Minibinder mutations against a DUF4387 family protein

The site on this DUF4387 family protein from Alphaproteobacteria posed a mixed chemical problem. Its strands carried valines, alanines and a tryptophan among lysines, arginines and aspartates, so a binder had to cover nonpolar surface while accommodating the charges beside it. Nothing here was measured: all structures and effects were predicted.

Target sequence: MAKLKDVARYVRSKAAGPFWITVDIFFPSRDVYDISRDAAGLATTAIEQALRLDPGSAKRVDVPDLAVIKYAYPRRHAQGGAFERDMHGGQQFVPLLELEI

Starting binder, 88 residues: HNFNFNFNSEEEEEMMMYFALFDGYGEHFSEEDEKTLEAIMSQMSKEEFEKFEKGFVRLYKRSKGNYKKFLKEILEGIDKYRKKYYGQ

Computed backbone of the complex, before any changes:
Amino acid sequence: MAKLKDVARYVRSKAAGPFWITVDIFFPSRDVYDISRDAAGLATTAIEQALRLDPGSAKRVDVPDLAVIKYAYPRRHAQGGAFERDMHGGQQFVPLLELEI
Amino acid sequence: HNFNFNFNSEEEEEMMMYFALFDGYGEHFSEEDEKTLEAIMSQMSKEEFEKFEKGFVRLYKRSKGNYKKFLKEILEGIDKYRKKYYGQ
């Protein structure tokens, strides 16, 4: 098994409007994407657990032509709320870097 | 049928979830967004596709400005897909 940070080309997250976060996992090539996509650690449920999301709250979409897996999920706190520490959503991916896939 | 309006928050939430997957998100509909849209539709049943199309048509009709332009690009992509894979 390998850590996501060692397999992915890069991982990013950002806010998508006031209520959604997206996380994109870019692989270095279509071949690496094809090998990796079925890893248990990339299942939507595993991502939900790693990010501490409510079960069933995330949607996964694969885009093979871009060698990317995209996840969308609702923000826990609306942008600009009292408990929001990451207003632009740019740090939401960080818990995934050590994820075993 | 409790007189909830046709544009209830659940339908909008589902469409906004899909909308969130595009990198442009109301600014510019890129070639990457075109590929993302095709990938989304290719993973749908015909029934899901029909709901998807109807949802974006409704959202488009209620939208304004640059948001409306972005949605028009999405609808054009949906139309191309329908013609190519469903013959309509």
């Amino acid at each position: 098994m390998a850590k996501l940070k060692d397999v992915a080309r890069y991982v990013r997250s950002k806010a998508a409007g006031p209520f959604w976060i997206t996380v994109d996992i870019f692989f270095p090539s279509r071949d690496v994407y094809d090998i990796s996509r079925d890893a248990a650690g990339l299942a939507t449920t595993a991502i939900e657990q790693a990010l501490r999301l409510d079960p069933g709250s995330a949607k996964r979409v694969d885009v093979p032509d871009l060698a990317v897996i995209k996840y969308a999920y609702p923000r826990r706190h609306a942008q600009g709320g009292a408990f929001e520490r990451d207003m632009h959503g740019g740090q939401q991916f960080v818990p995934l870097l050590e994820l075993e896939i | 049928h409790n007189f909830n309006f046709n544009f209830n928050s659940e339908e909008e939430e589902e469409m906004m979830m899909y909308f969130a997957l595009f990198d442009g998100y109301g600014e510019h509909f890129s070639e990457e967004d075109e590929k993302t849209l095709e990938a989304i539709m290719s993973q749908m049943s015909k029934e899901e596709f029909e709901k998807f199309e109807k949802g974006f048509v409704r959202l488009y009709k209620r939208s304004k400005g640059n948001y409306k332009k972005f949605l028009k690009e999405i609808l054009e992509g949906i139309d191309k897909y329908r013609k190519k894979y469903y013959g309509q």

At the start, binder helix 1 lay against target Trp20, Lys59, Val61, Lys70 and Ala72. In the following loop, binder Asp23 paired with target Arg12 and Lys70, while helix 2 covered target Val61, Val63 and Leu66. Every mutation below was in the binder.

1. With L21F, the binder was predicted to bind more avidly than the starting design. In helix 1, Leu21 had touched target Val61, Lys70 and Ala72, with a backbone hydrogen bond to Lys70. Phenylalanine kept all of this and added target Lys59 and Tyr71, probably because its broad ring covered more of the strand surface. This design became the current lead.

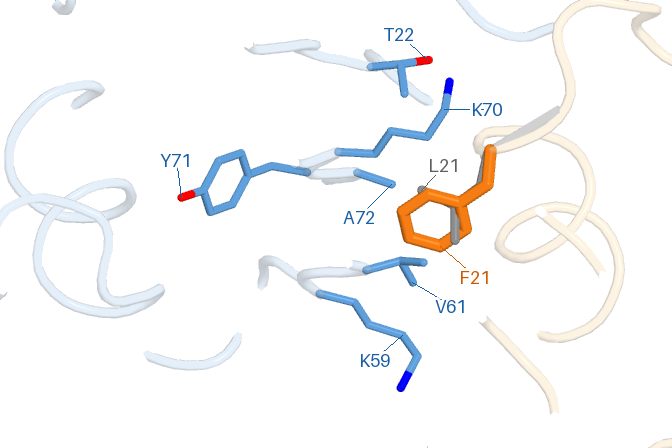
L21F is shown with the old side chain gray, the new one orange, and target residues including Lys59, Val61, Lys70 and Tyr71 blue. The close-ups each come from a single predicted structure, whose polar contacts are dashed; the text counts only contacts that most of the models share.

2. Here M17D, K35R and T36Y sharply lowered predicted binding. In helix 1, Asp17 kept methionine's contact with target Trp20 but lost Lys59. In helix 2, Arg35 still met target Leu66, which Tyr36 now reached too. A carboxylate may have suited the tryptophan face poorly, though no mutation was isolated.

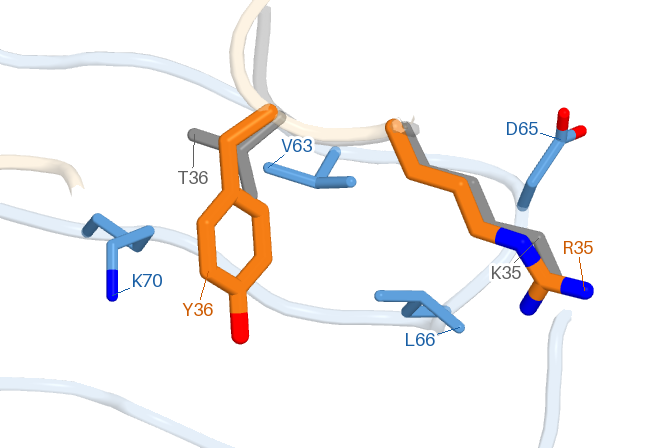
T36Y and K35R appear beside target Val63, Asp65, Leu66 and Lys70.

3. On making M17W, D23W and A39I, predicted binding went far down. The binder could not be placed reliably. The mutations removed Asp23's salt bridges and added bulk where Met17 had met target Trp20 and Ala39 had met target Val63, so lost charge pairing and crowding were both plausible causes.

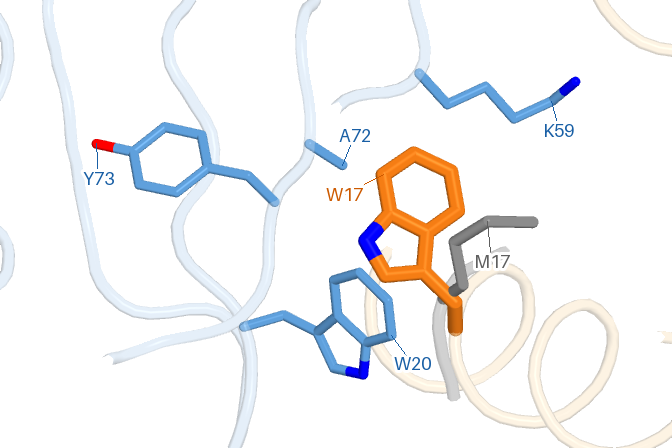
M17W is overlaid on the earlier pose near target Trp20, Lys59 and Ala72.

4. The binder bearing T36I, I40M and F56M outperformed the current lead in predicted binding. Ile36 kept threonine's contacts with target Val63 and Lys70 and added Leu66, a reasonable result of trading a hydroxyl for hydrocarbon. Met40, also in helix 2, stayed on target Val61, and position 56 in helix 3 made no lasting contact before or after. Binder Tyr25 gained a hydrogen bond to the target Gly17 backbone. Credit could not be divided, and all three mutations were carried forward.

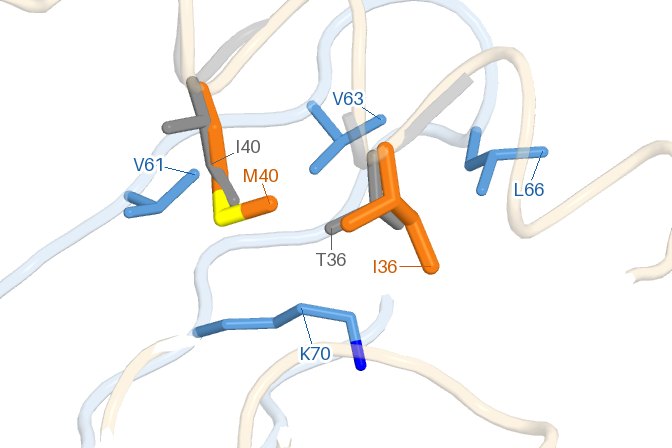
T36I and I40M appear with target Val61, Val63, Leu66 and Lys70.

5. E13W, D23Q and Q43I rendered the modelled binder far less potent than the current lead. In helix 1, Trp13 lay against target Phe19 and Trp20, where glutamate had only grazed Trp20. However, Gln23 lost the salt bridge to target Arg12, and Ile43 in helix 2 lost the hydrogen bond to the target Asp62 backbone. The added aromatic contact apparently could not repay those polar losses.

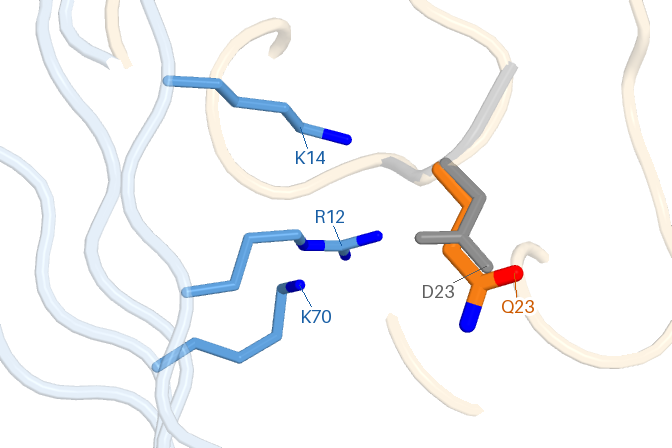
D23Q is shown with target Arg12, Lys14 and Lys70.

6. The E13L, Y25H and Q43R variant was predicted to be a much weaker binder than the current lead. No dependable pose emerged. Binder Tyr25 had hydrogen-bonded to the target backbone at Ala16 and Gly17, and Gln43 had done so at Asp62. Such bonds depend on side-chain reach, which the replacements may not have matched.

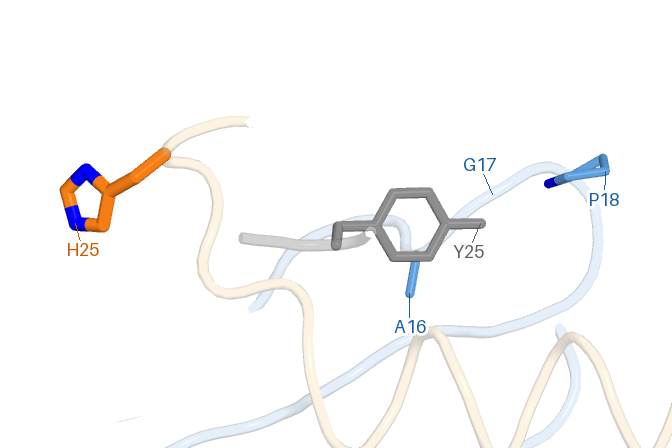
Y25H is overlaid on the earlier pose near target Ala16, Gly17 and Pro18.

7. With E13I, M16I and F22W, the binder was expected to bind far less avidly. Positions 13 and 16 in helix 1 lost their light contact with target Trp20. The binder settled differently, and loop position 22, previously unengaged, formed a backbone hydrogen bond to target Lys14. Which mutation moved it was unclear.

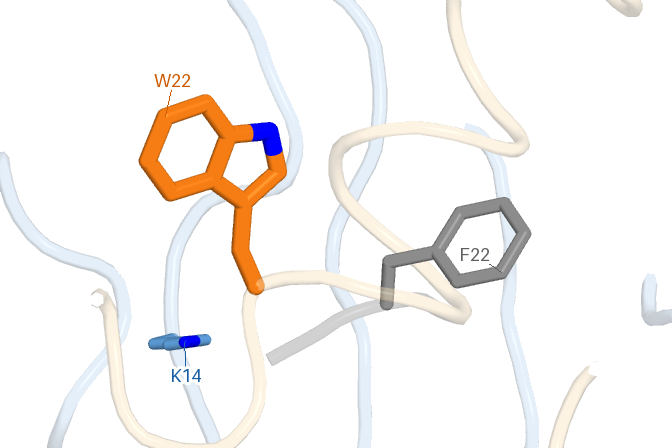
F22W appears beside target Lys14.

8. Here Y18L, Y25W and A39M greatly lowered computed binding. In the current lead, Tyr18 of helix 1 had rested on target Lys59, Tyr25 on target Ala16 and Gly17, and Ala39 on target Val63. Losing the Tyr25 hydroxyl or enlarging Ala39 might have hurt, but the pose was too uncertain to tell.

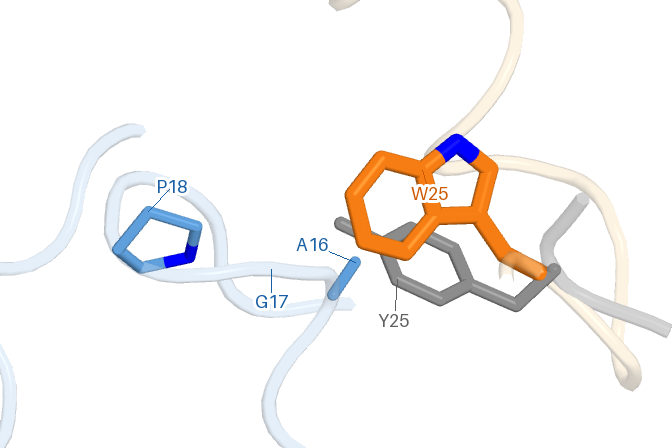
Y25W is shown with target Ala16, Gly17 and Pro18.

9. After Y18F, F21N and E48D, predicted binding went down steeply. In a different pose, Asn21 made a backbone hydrogen bond to target Lys14 in place of the ring's broad packing. Phe18 met target Val61 instead of Lys59, and position 48 in helix 3 lost its faint contact with that lysine. Removing the Phe21 ring plausibly undermined the original arrangement.

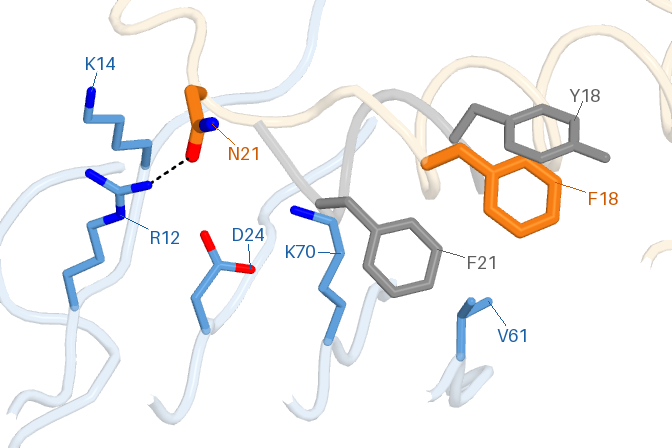
F21N and Y18F appear in superposed binders near target Arg12, Lys14, Val61 and Lys70.

10. The binder bearing F21L, I36T and M40V underperformed the current lead in the predictions. Leu21 kept the backbone bond to target Lys70 but packed only against Val61, Thr36 lost target Leu66, and Val40 stayed on target Val61. Binder Tyr25 also lost its hydrogen bonds. The smaller side chains seemingly filled the interface less well.

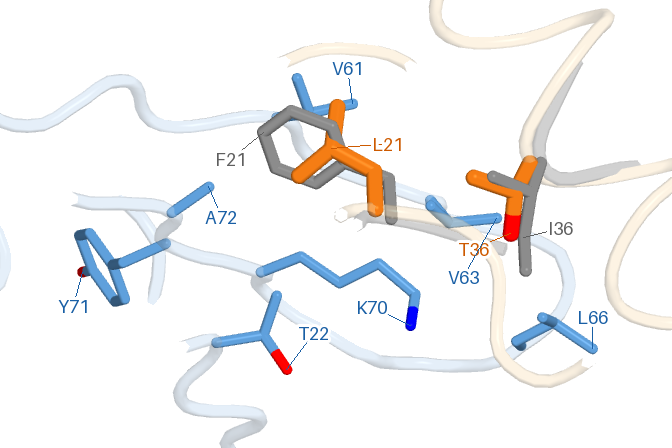
F21L and I36T appear with target Val61, Val63, Leu66 and Lys70.

11. D23Q, A39F and M40V left the binder far less potent in modelled binding than the current lead. Its position on the target was unresolved. Glutamine removed the charge that had paired with target Arg12, phenylalanine added bulk by target Val63, and valine shortened the side chain facing target Val61. Any of these could have contributed.

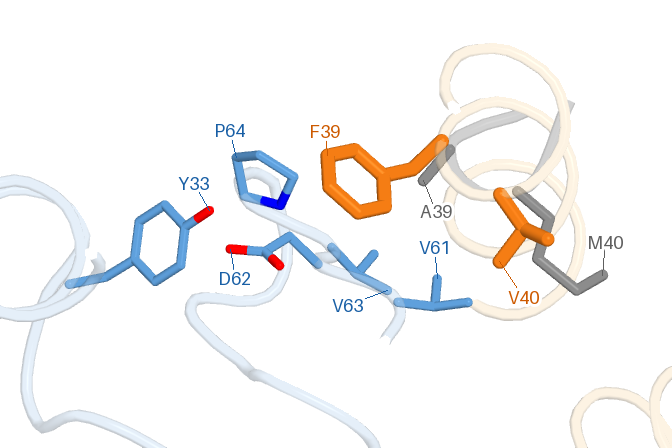
A39F and M40V are overlaid on the earlier pose near target Val61, Asp62, Val63 and Pro64.

12. The E32F variant was a weaker predicted binder than the current lead. Both glutamate and phenylalanine at this helix 2 position leaned on target Leu66, so the ring found no new partner. Binder Asp23 no longer sat near the like-charged target Asp24, which should if anything have helped. The contacts did not explain the decline.

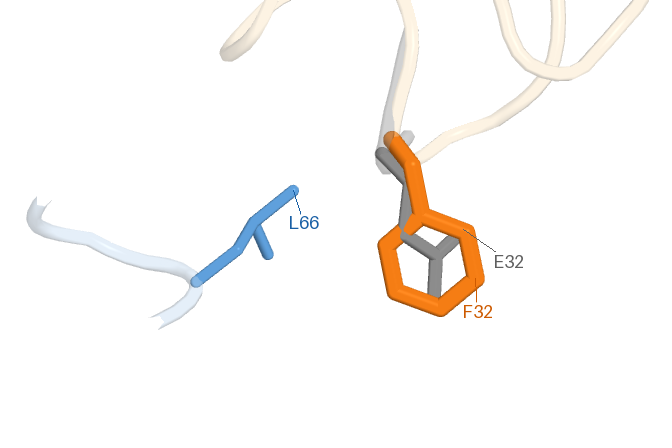
E32F is shown beside target Leu66.

13. With A20G, F21L and F22W, the binder was predicted to bind much less avidly. It adopted another pose, in which Leu21 only brushed target Lys14, and Gly20 and Trp22 made only glancing contacts. Ala20 had sat lightly by target Trp20. Glycine may have loosened helix 1 just as the Phe21 packing was lost.

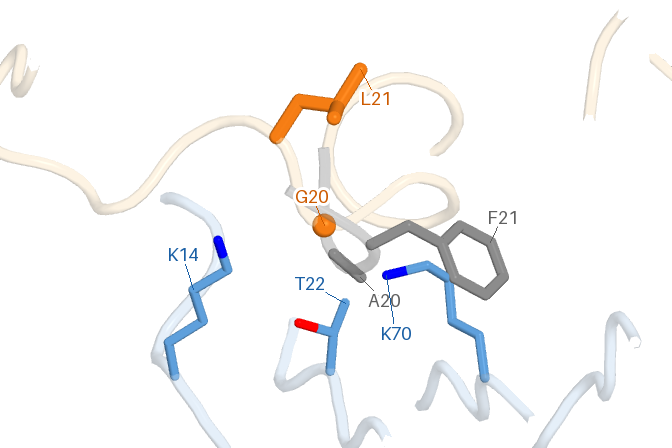
F21L and A20G appear in superposed binders near target Lys14, Thr22 and Lys70.

14. Here M17F, A20I and F21N kept predicted binding about steady. The pose shifted: Phe17 and Ile20 had no lasting contact, Asn21 grazed target Lys14, and Asp23 lost its salt bridge. Binder Phe3, Asn4 and Glu11 instead engaged target Val61, Lys59 and Phe19, respectively. These contacts may have compensated, so the result did not show that asparagine could do the ring's job. The current lead was retained.

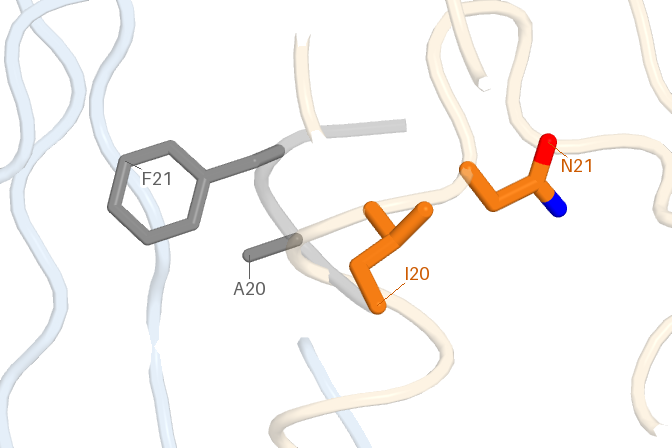
F21N and A20I appear in superposed binders, with no target residue close enough to draw.

15. With M17F alone, computed binding went down. Phe17 kept methionine's contacts with target Trp20 and Lys59 and added Ala72 and Tyr73. Elsewhere, binder Tyr25 lost its bond to target Gly17, and binder Ile36 lost target Leu66. The rigid ring may have improved its own packing at the expense of the wider fit.

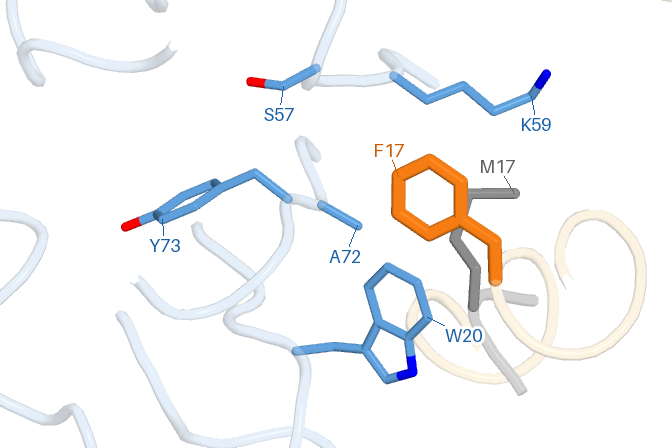
M17F is shown with target Trp20, Lys59, Ala72 and Tyr73.

16. The binder bearing H1S, F19L and E73P was predicted to outperform the current lead. These positions, at the amino terminus, in helix 1 and in helix 4, made no persistent target contact before or after. Binder Tyr25 even lost its hydrogen bonds and its contact with target Gly17. The contacts did not explain the gain, though an effect on the binder's own fold was possible. All three mutations were carried forward.

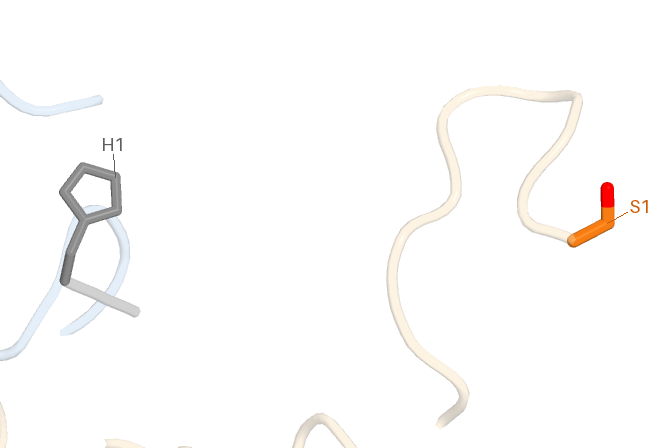
H1S appears in superposed binders, with no target residue close enough to draw.

17. S1H, F21L and I36T rendered the modelled binder less potent than the current lead. Leu21 gave up target Lys59 and Tyr71, Thr36 gave up target Leu66, and position 1 stayed unengaged. As in design 10, this suggested that fuller nonpolar packing mattered.

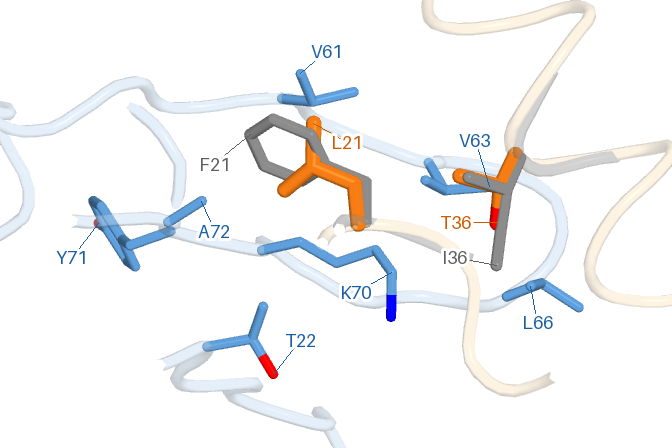
F21L and I36T are shown near target Val61, Leu66, Lys70 and Tyr71.

18. The E13D, Y18F and A39Y variant was a far weaker predicted binder than the current lead. Asp13 had only slight contact with target Trp20, where glutamate had packed, and Phe18 lost target Lys59. Tyr39 spread from target Val63 onto Asp62 and Pro64, while binder Gln43 lost its packing and hydrogen bond at Asp62. The large ring may have displaced Gln43, one helical turn away.

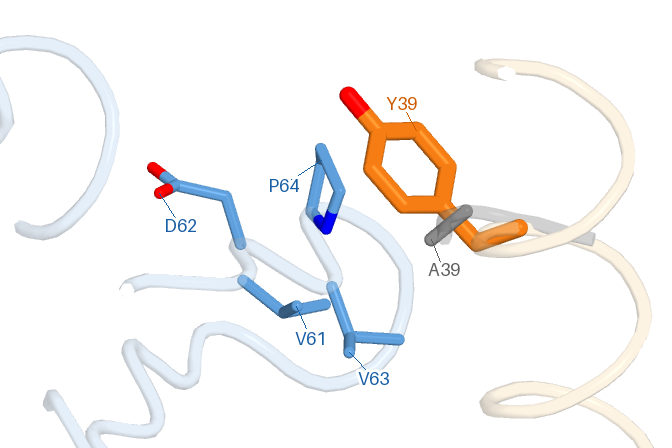
A39Y appears with target Val61, Asp62, Val63 and Pro64.

Design 16 was the best overall, carrying H1S, F19L, L21F, T36I, I40M, F56M and E73P. Its predicted binding was far better than that of the start, and its interface was modelled with confidence.

Final sequence: SNFNFNFNSEEEEEMMMYLAFFDGYGEHFSEEDEKILEAMMSQMSKEEFEKFEKGMVRLYKRSKGNYKKFLKPILEGIDKYRKKYYGQ

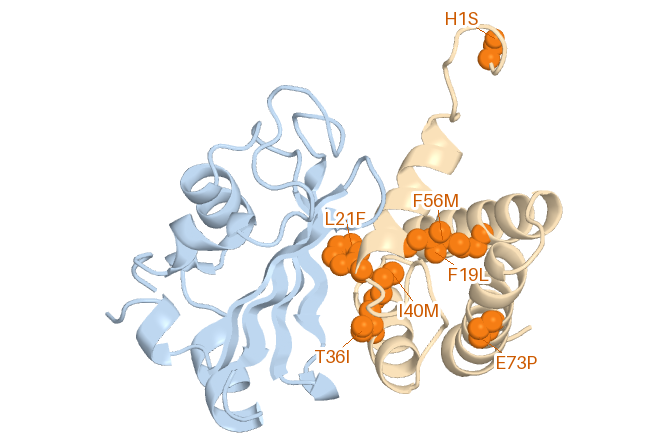
The whole final complex is shown with the target pale blue, the binder pale orange, and side chains that differ from the start as orange spheres.

The predictions favored a nonpolar center on the binder: phenylalanine at 21 across target Lys59, Val61 and Lys70 to Ala72, flexible methionine at 17 on target Trp20, and probably isoleucine at 36 by target Val63 and Leu66. Around it, they favored an acidic Asp23 for target Arg12 and Lys70, a hydrogen-bonding Gln43 for the target Asp62 backbone, and a small Ala39 against target Val63. They also favored keeping binder Glu13, Tyr18 and Tyr25. Every design altering one of these six surrounding positions fared far worse, though always alongside other mutations. The predictions argued against adding bulk indiscriminately: phenylalanine alone at binder position 17 or 32 lowered expected binding, even where it touched more of the target.